Q: The target is a thioredoxin family protein from Listeria, with this sequence: MEIWQKTQFEQQLAERRDFILYFYTPTCGVCQLAGQLIEFVEAAQPERHFAKADLNFFPDVAEQHHIRSVPALLKYQNGQLQKISYELNNVTSIFEFVTAD

The starting binder is a nanobody: QVQLVESGGGLVQAGGSLRLSCAASGSKLDKTDAGWYRQAPGKQRELVAAIFPGDETFYADSVKGRFTLSRDNAKNTVYLQMNSLKPEDTAVYYCNVEEGRHYWGQGTQVTVSS

Structure prediction before any mutation:
């Protein structure tokens, strides 16, 4: 997964892009596993744009969207947040979240 | 260059078993993330099972308890044991290895008749 800074995220919003964004923090013990499972799903979804970002650098996004914890997976369509998942220890749940349009 | 060759597919009746093999060359599987994917006609390719270097395994909900992923490091091969097969398991099965990038085999057809 590509690692985003805030400027890349803002550019994607400005361009009204579709993307899947994974939020983690360096102190999150289960985030490594969640990230690995998301990468297996990414491999089956080459037409979708996946990225990850450290939520510590996105306090405005966390506040505005009421992100409760990490790991968190966000789906954007046309630059608009559609849904958030915290069920990131099950590959079927991740796949269904990513592929439900 | 990494090459993956899947084998073991075929036609089987519902309730039957098959064992898929993925033989790798150009990479050592004991240090890589590996997985099995499947794609049915008109559907997206989906992850079936994954194995990490520590031999921790993960399965799609639809196959838990029926499929078992294993690795034989001496043969540099990953196996998928498929038991209690159902018609909905009919698909082309693909092996995948992640080593800097994702490598795919050509696939092996599994057909489960009722």
């Amino acid at each position: 997964m590509e690692i985003w800074q805030k400027t890349q995220f803002e550019q994607q919003l400005a361009e009204r892009r579709d993307f899947i964004l994974y939020f983690y923090t360096p102190t999150c013990g289960v985030c490594q596993l969640a990230g690995q499972l998301i990468e297996f799903v990414e491999a089956a979804q080459p037409e979708r744009h996946f990225a990850k970002a450290d939520l510590n650098f996105f306090p405005d996004v966390a506040e505005q969207h009421h992100i409760r914890s990490v790991p968190a997976l966000l789906k954007y369509q046309n630059g608009q947040l559609q849904k958030i998942s915290y069920e990131l220890n099950n590959v079927t749940s991740i796949f269904e979240f990513v592929t439900a349009d | 260059q990494v090459q993956l060759v899947e084998s073991g597919g075929g036609l089987v009746q519902a309730g039957g078993s098959l064992r898929l093999s993925c033989a790798a060359s150009g990479s050592k599987l004991d240090k890589t993330d590996a997985g099995w994917y499947r794609q049915a006609p008109g559907k997206q390719r989906e992850l079936v099972a994954a194995i990490f270097p520590g031999d921790e395994t993960f399965y799609a909900d639809s196959v838990k308890g029926r499929f078992t992923l294993s690795r034989d490091n001496a043969k540099n091969t990953v196996y998928l044991q498929m038991n209690s097969l159902k018609p909905e398991d009919t698909a082309v099965y693909y092996c995948n290895v992640e080593e800097g990038r994702h490598y795919w085999g050509q696939g092996t057809q599994v057909t489960v008749s009722s």

How does it sit on the target?

A: It covers a largely helical patch around target F40, which meets binder D33 in CDR1, A50 and F52 in CDR2, and Y37 and L47 in the framework. Binder F58 lies against target L33 and L37, while binder H102 and W104 rest on target A43. Numbering runs sequentially along each chain, without an antibody scheme. All structures and outcomes here are computed predictions, untested by experiment.

Q: Is D55G in the binder likely to harm binding?

A: No, it is likely neutral. Neither aspartate nor glycine at this CDR2 position keeps steady contact with the target. Binder Y37 picks up target A43, to no evident benefit, and the starting design remains the running best.

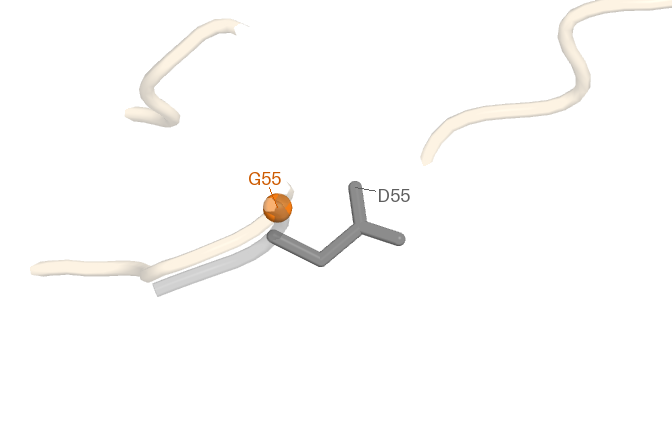
D55G, with no target residue near enough to draw; close-ups show the old side chain in gray, the new in orange and target residues in blue. Here and below, any dashes link polar atoms that lie close in one sampled model; the text follows the consensus of the predictions, so the two can differ.

Q: Would A34F likely compromise the binder's hold?

A: Unlikely; the hold would probably tighten. This CDR1 residue only grazes target F40 as either alanine or phenylalanine, so the contacts don't explain the gain. The larger side chain may support the nanobody's own structure. This mutant becomes the running best.

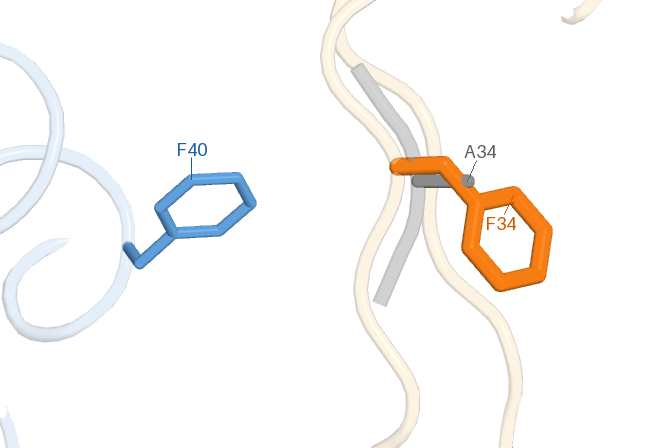
A34F beside target F40.

Q: Might the Y59T mutant be expected to bind more poorly?

A: Yes, poorer binding is expected. Both residues merely brush target V91 from CDR2. The tyrosine ring may help brace this stretch of the binder, though the contacts show no cause. Y59 stays.

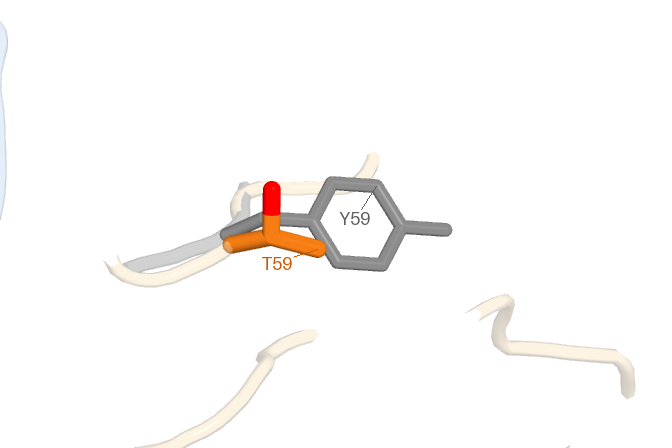
Y59T, with no target residue near enough to draw.

Q: Does D55G, now on top of A34F, push the predicted affinity up or down?

A: Up. Position 55 still has no lasting target contact. Glycine might ease a turn in CDR2, but the same replacement was neutral before, so any benefit may depend on the background. A34F+D55G is the new running best.

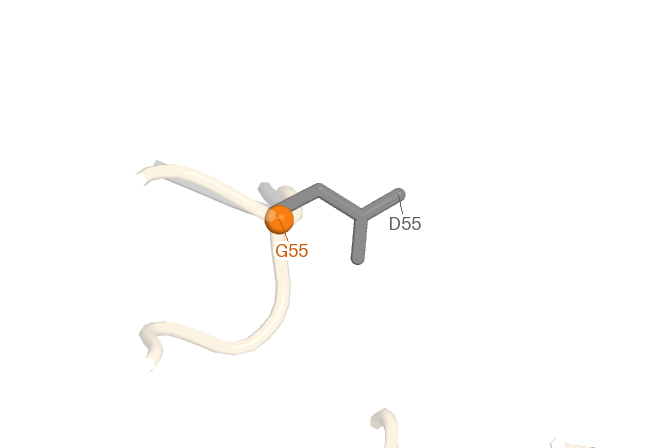
D55G on the A34F background, with no target residue near enough to draw.

Q: How would you characterise the impact of G35K on the modelled bound state?

A: It is greatly destabilised, and no reliable binding arrangement emerges. The CDR1 glycine lightly touches target F40. A long, charged lysine probably cannot fit so close to that ring, and G35 is retained.

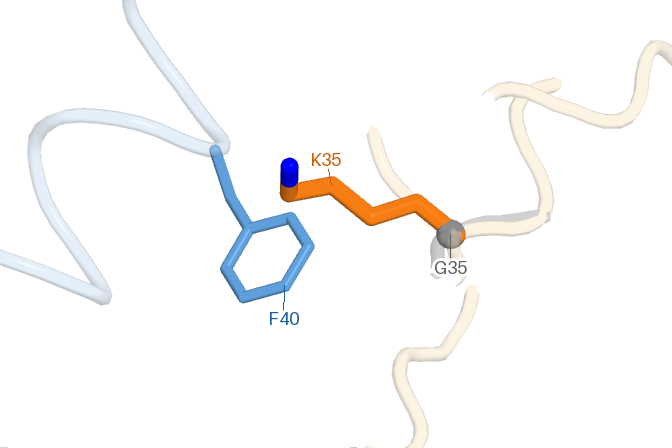
G35K laid onto the earlier design's pose, with target F40.

Q: Is F58D likely to be harmful to binding?

A: Yes, likely very harmful. In CDR2, the phenylalanine lies against target L33 and L37. Aspartate keeps L37, loses L33, and contacts target V91, hydrogen bonding to its backbone. Binder F52 also reaches target L37, but binder D33 and E98 end up near the like-charged target E39. Placing a charge against hydrophobic residues, along with that repulsion, plausibly outweighs the new bond. The replacement is dropped.

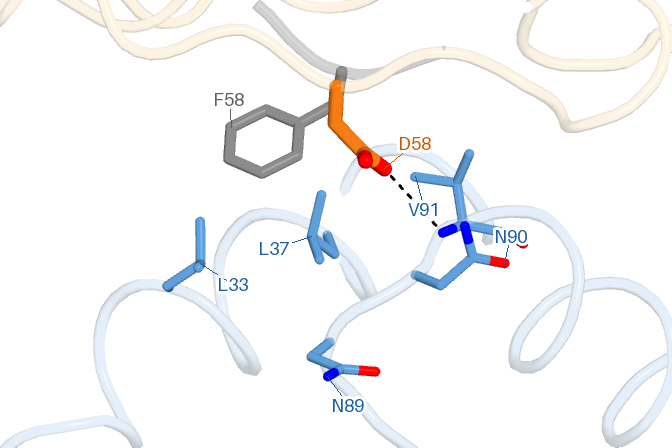
F58D with target L33, L37, N89, N90 and V91.

Q: Would F52Y likely weaken the hold on the target?

A: Yes, likely severely, and the mutant has no dependable modelled placement. In the running best, this CDR2 ring nestles against target L33, Q36 and F40. Tyrosine adds only a hydroxyl, which suggests the site lacks either room or a partner for a polar tip. F52 stays.

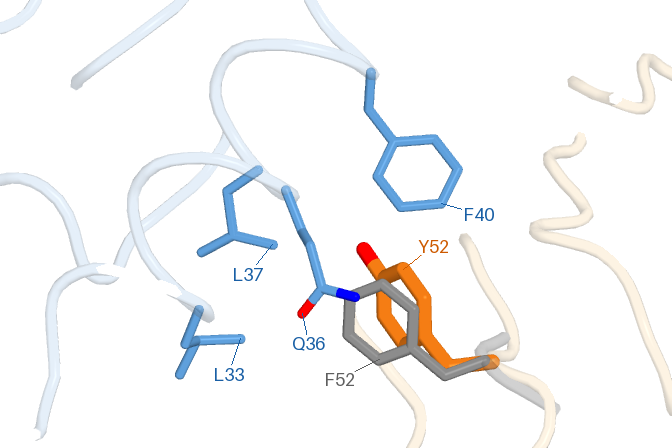
F52Y laid onto the earlier design's pose, with target L33, Q36, L37 and F40.

Q: Might the F58I mutant be expected to bind more poorly?

A: No; it should bind better. Where phenylalanine meets target L33 and L37, isoleucine meets L37 and F40. The position remains hydrophobic, and the compact, branched side chain seems to fit better beside the central ring. The running best is now A34F+D55G+F58I.

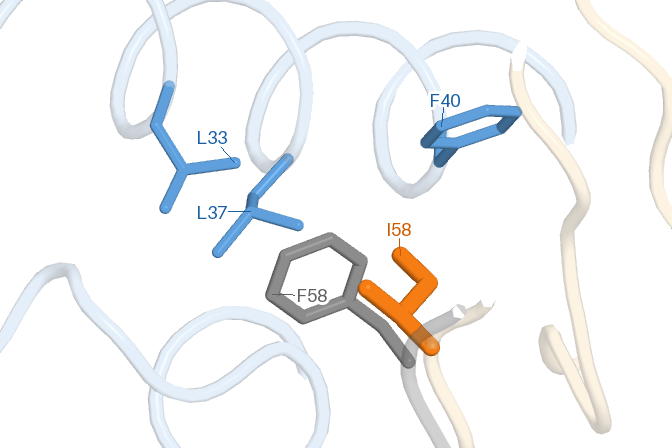
F58I with target L33, L37 and F40.

Q: Which way does D33N push the predicted affinity?

A: Down, sharply. Both side chains rest on target F40 from CDR1. Elsewhere, binder Y37 gains target A43, and binder R45 loses the contact it has with target A44 in the running best. Asparagine is nearly the same shape but neutral, so the charge may matter, although no salt bridge to the target appears. D33 is kept.

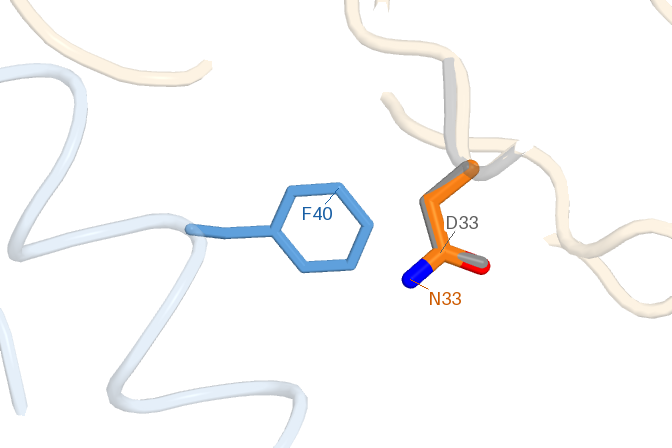
D33N beside target F40.

Q: What impact does T32N have on the modelled bound state?

A: It is essentially unaltered. Neither residue engages the target steadily, which fits a CDR1 position that tolerates one small polar side chain for another. The running best keeps T32.

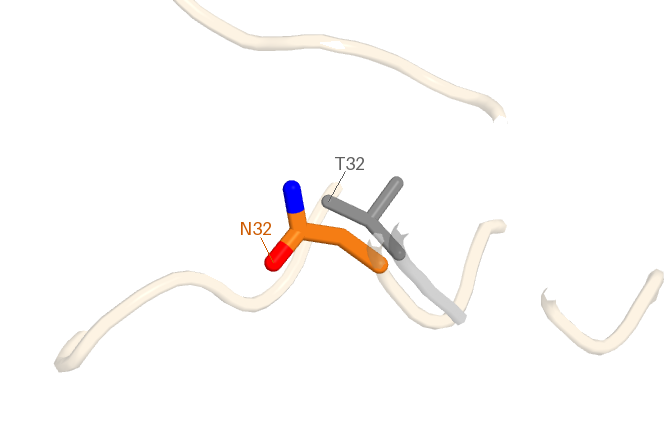
T32N, with no target residue near enough to draw.

Q: Is H102S likely to harm binding?

A: Yes, it is likely harmful. The CDR3 histidine leans on target A43, whereas serine makes no steady contact. It is probably too short to cover that methyl group, so H102 stays.

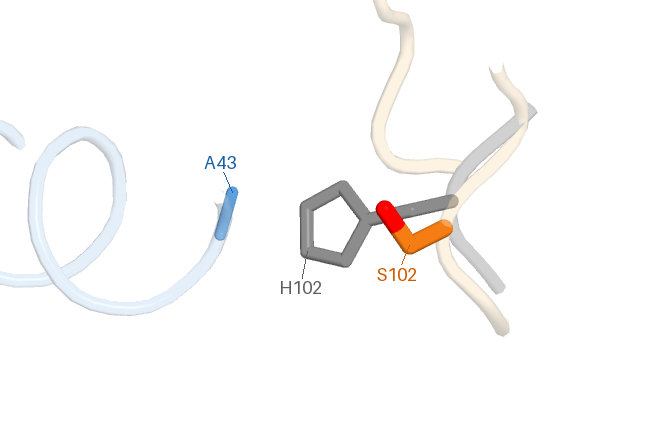
H102S near target A43.

Q: Would D33S likely compromise the hold?

A: Yes, likely to a large degree. Serine still touches target F40, but binder Y37 no longer packs against that ring. Aspartate may help arrange the surrounding binder surface in a way that serine cannot. The mutant is set aside.

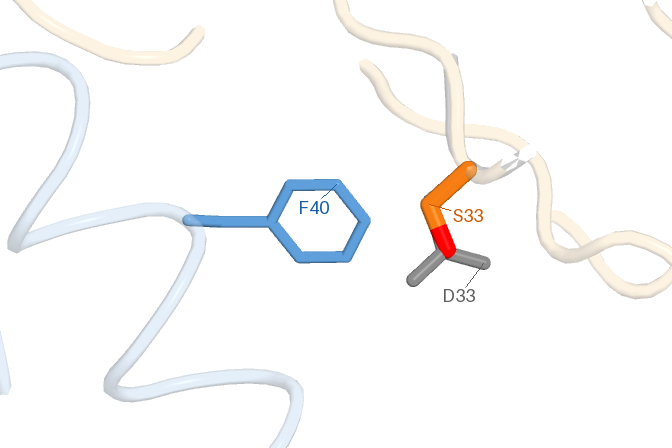
D33S beside target F40.

Q: Might N96Y be expected to give poorer binding?

A: Yes, much poorer binding is expected. The asparagine at the base of CDR3 just grazes target A43, while tyrosine presses on both F40 and A43. However, binder R45 loses target A44 and binder H102 loses A43. The bulky ring seems to make its contacts by displacing others, and N96 is retained.

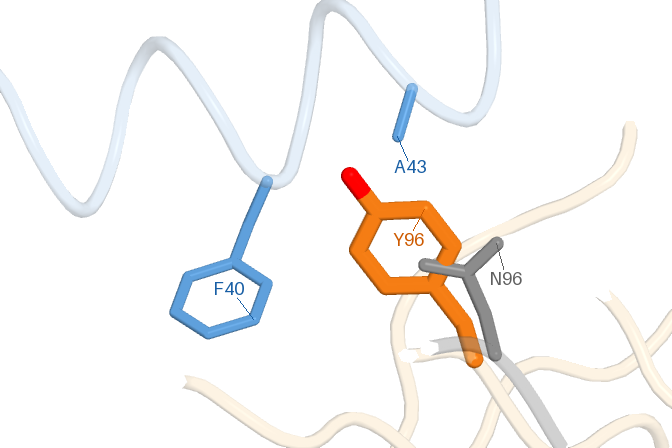
N96Y with target F40 and A43.

Q: Do you expect I58N to move affinity up or down?

A: Down. Asparagine keeps target L37 but trades F40 for V91. Binder D33 gains a hydrogen bond to target Q36, yet binder E98 nears the like-charged target E39, and binder R45 loses target A44. As with aspartate, a polar group appears ill suited to this hydrophobic patch. I58 stays.

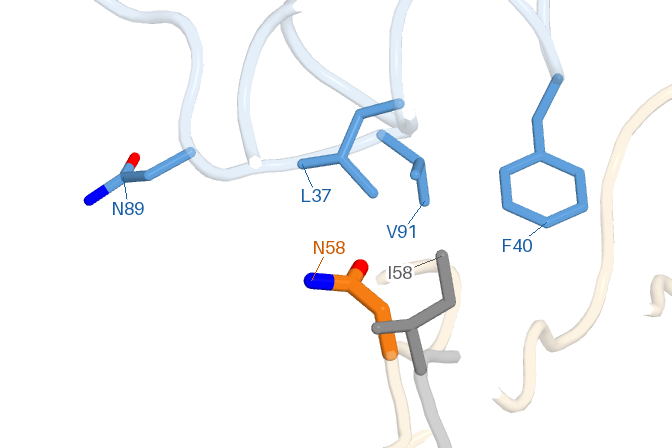
I58N with target L37, F40, N89 and V91.

Q: How would you describe the effect of H102L on the modelled bound state?

A: It is strongly destabilised, with no trustworthy pose to inspect. Histidine sits against target A43, and leucine might seem a natural partner for alanine. Taken with the serine mutant, this suggests that histidine's flat shape or its hydrogen bonding ability matters. H102 remains.

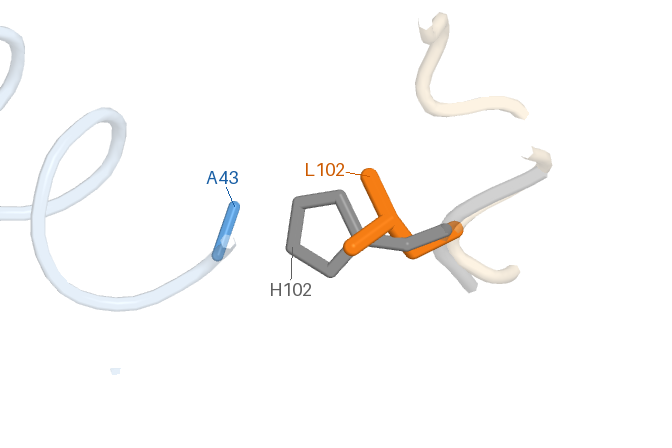
H102L laid onto the earlier design's pose, with target A43.

Q: Is D33P likely to be harmful to binding?

A: Yes, likely harmful. Proline keeps the contact with target F40, while binder Y37 gains target A43 and binder R45 loses target A44. Every substitute here touches F40 and still fares worse, so that contact alone doesn't explain the preference for aspartate. The running best is unchanged.

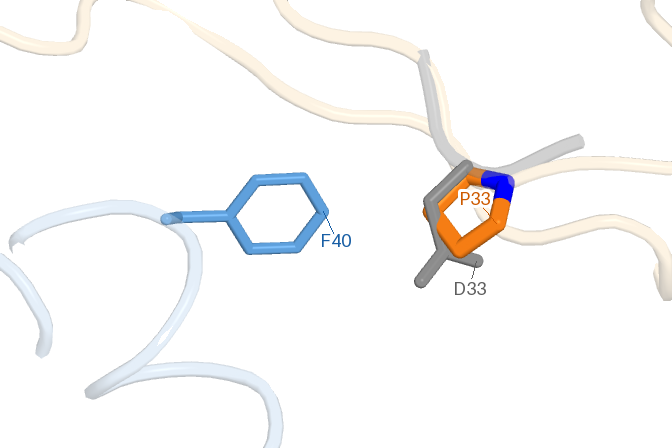
D33P beside target F40.

Q: Which design comes out best overall?

A: A34F+D55G+F58I, which has a confidently modelled interface and is predicted to bind far better than the start. Its sequence is: QVQLVESGGGLVQAGGSLRLSCAASGSKLDKTDFGWYRQAPGKQRELVAAIFPGGETIYADSVKGRFTLSRDNAKNTVYLQMNSLKPEDTAVYYCNVEEGRHYWGQGTQVTVSS

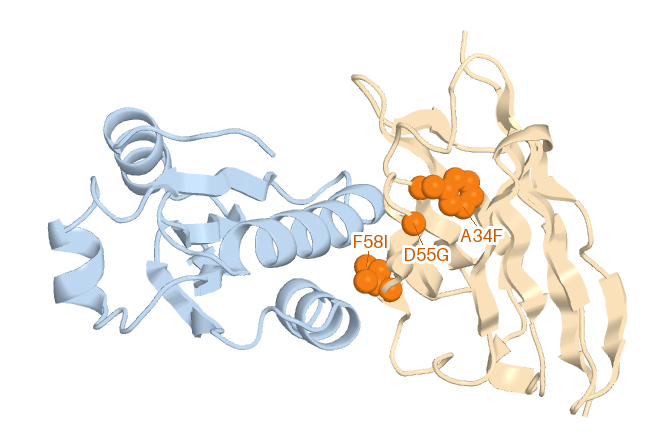
The whole final complex, with the target in pale blue, the binder in pale orange and side chains that differ from the start as orange spheres.

Q: What does this target want from a binder?

A: The predictions favor a close, mostly hydrophobic fit around target F40 and its neighbors L33 and L37. On the binder, that means phenylalanine at 52 and a nonpolar residue at 58, with isoleucine the best of those tried. They also favor aspartate at 33, glycine at 35, asparagine at 96 and histidine at 102. F34, G55 and Y59 seem to help indirectly.

The framework carries much of the rest, though these positions go unvaried. Binder Y37, L47 and A50 surround target F40, with Y37 hydrogen bonding to its backbone. Binder R45, E46 and W104 lie against target A44, F95 and A43 respectively. Binder Q44 hydrogen bonds to target Q45, and binder D61 to target N90 and the T92 backbone.

The predictions disfavor polar groups at binder 52 and 58, added bulk at 35 and 96, and probably arrangements that bring acidic residues near target E39. A new contact or hydrogen bond is no sure gain when it unsettles the existing fit.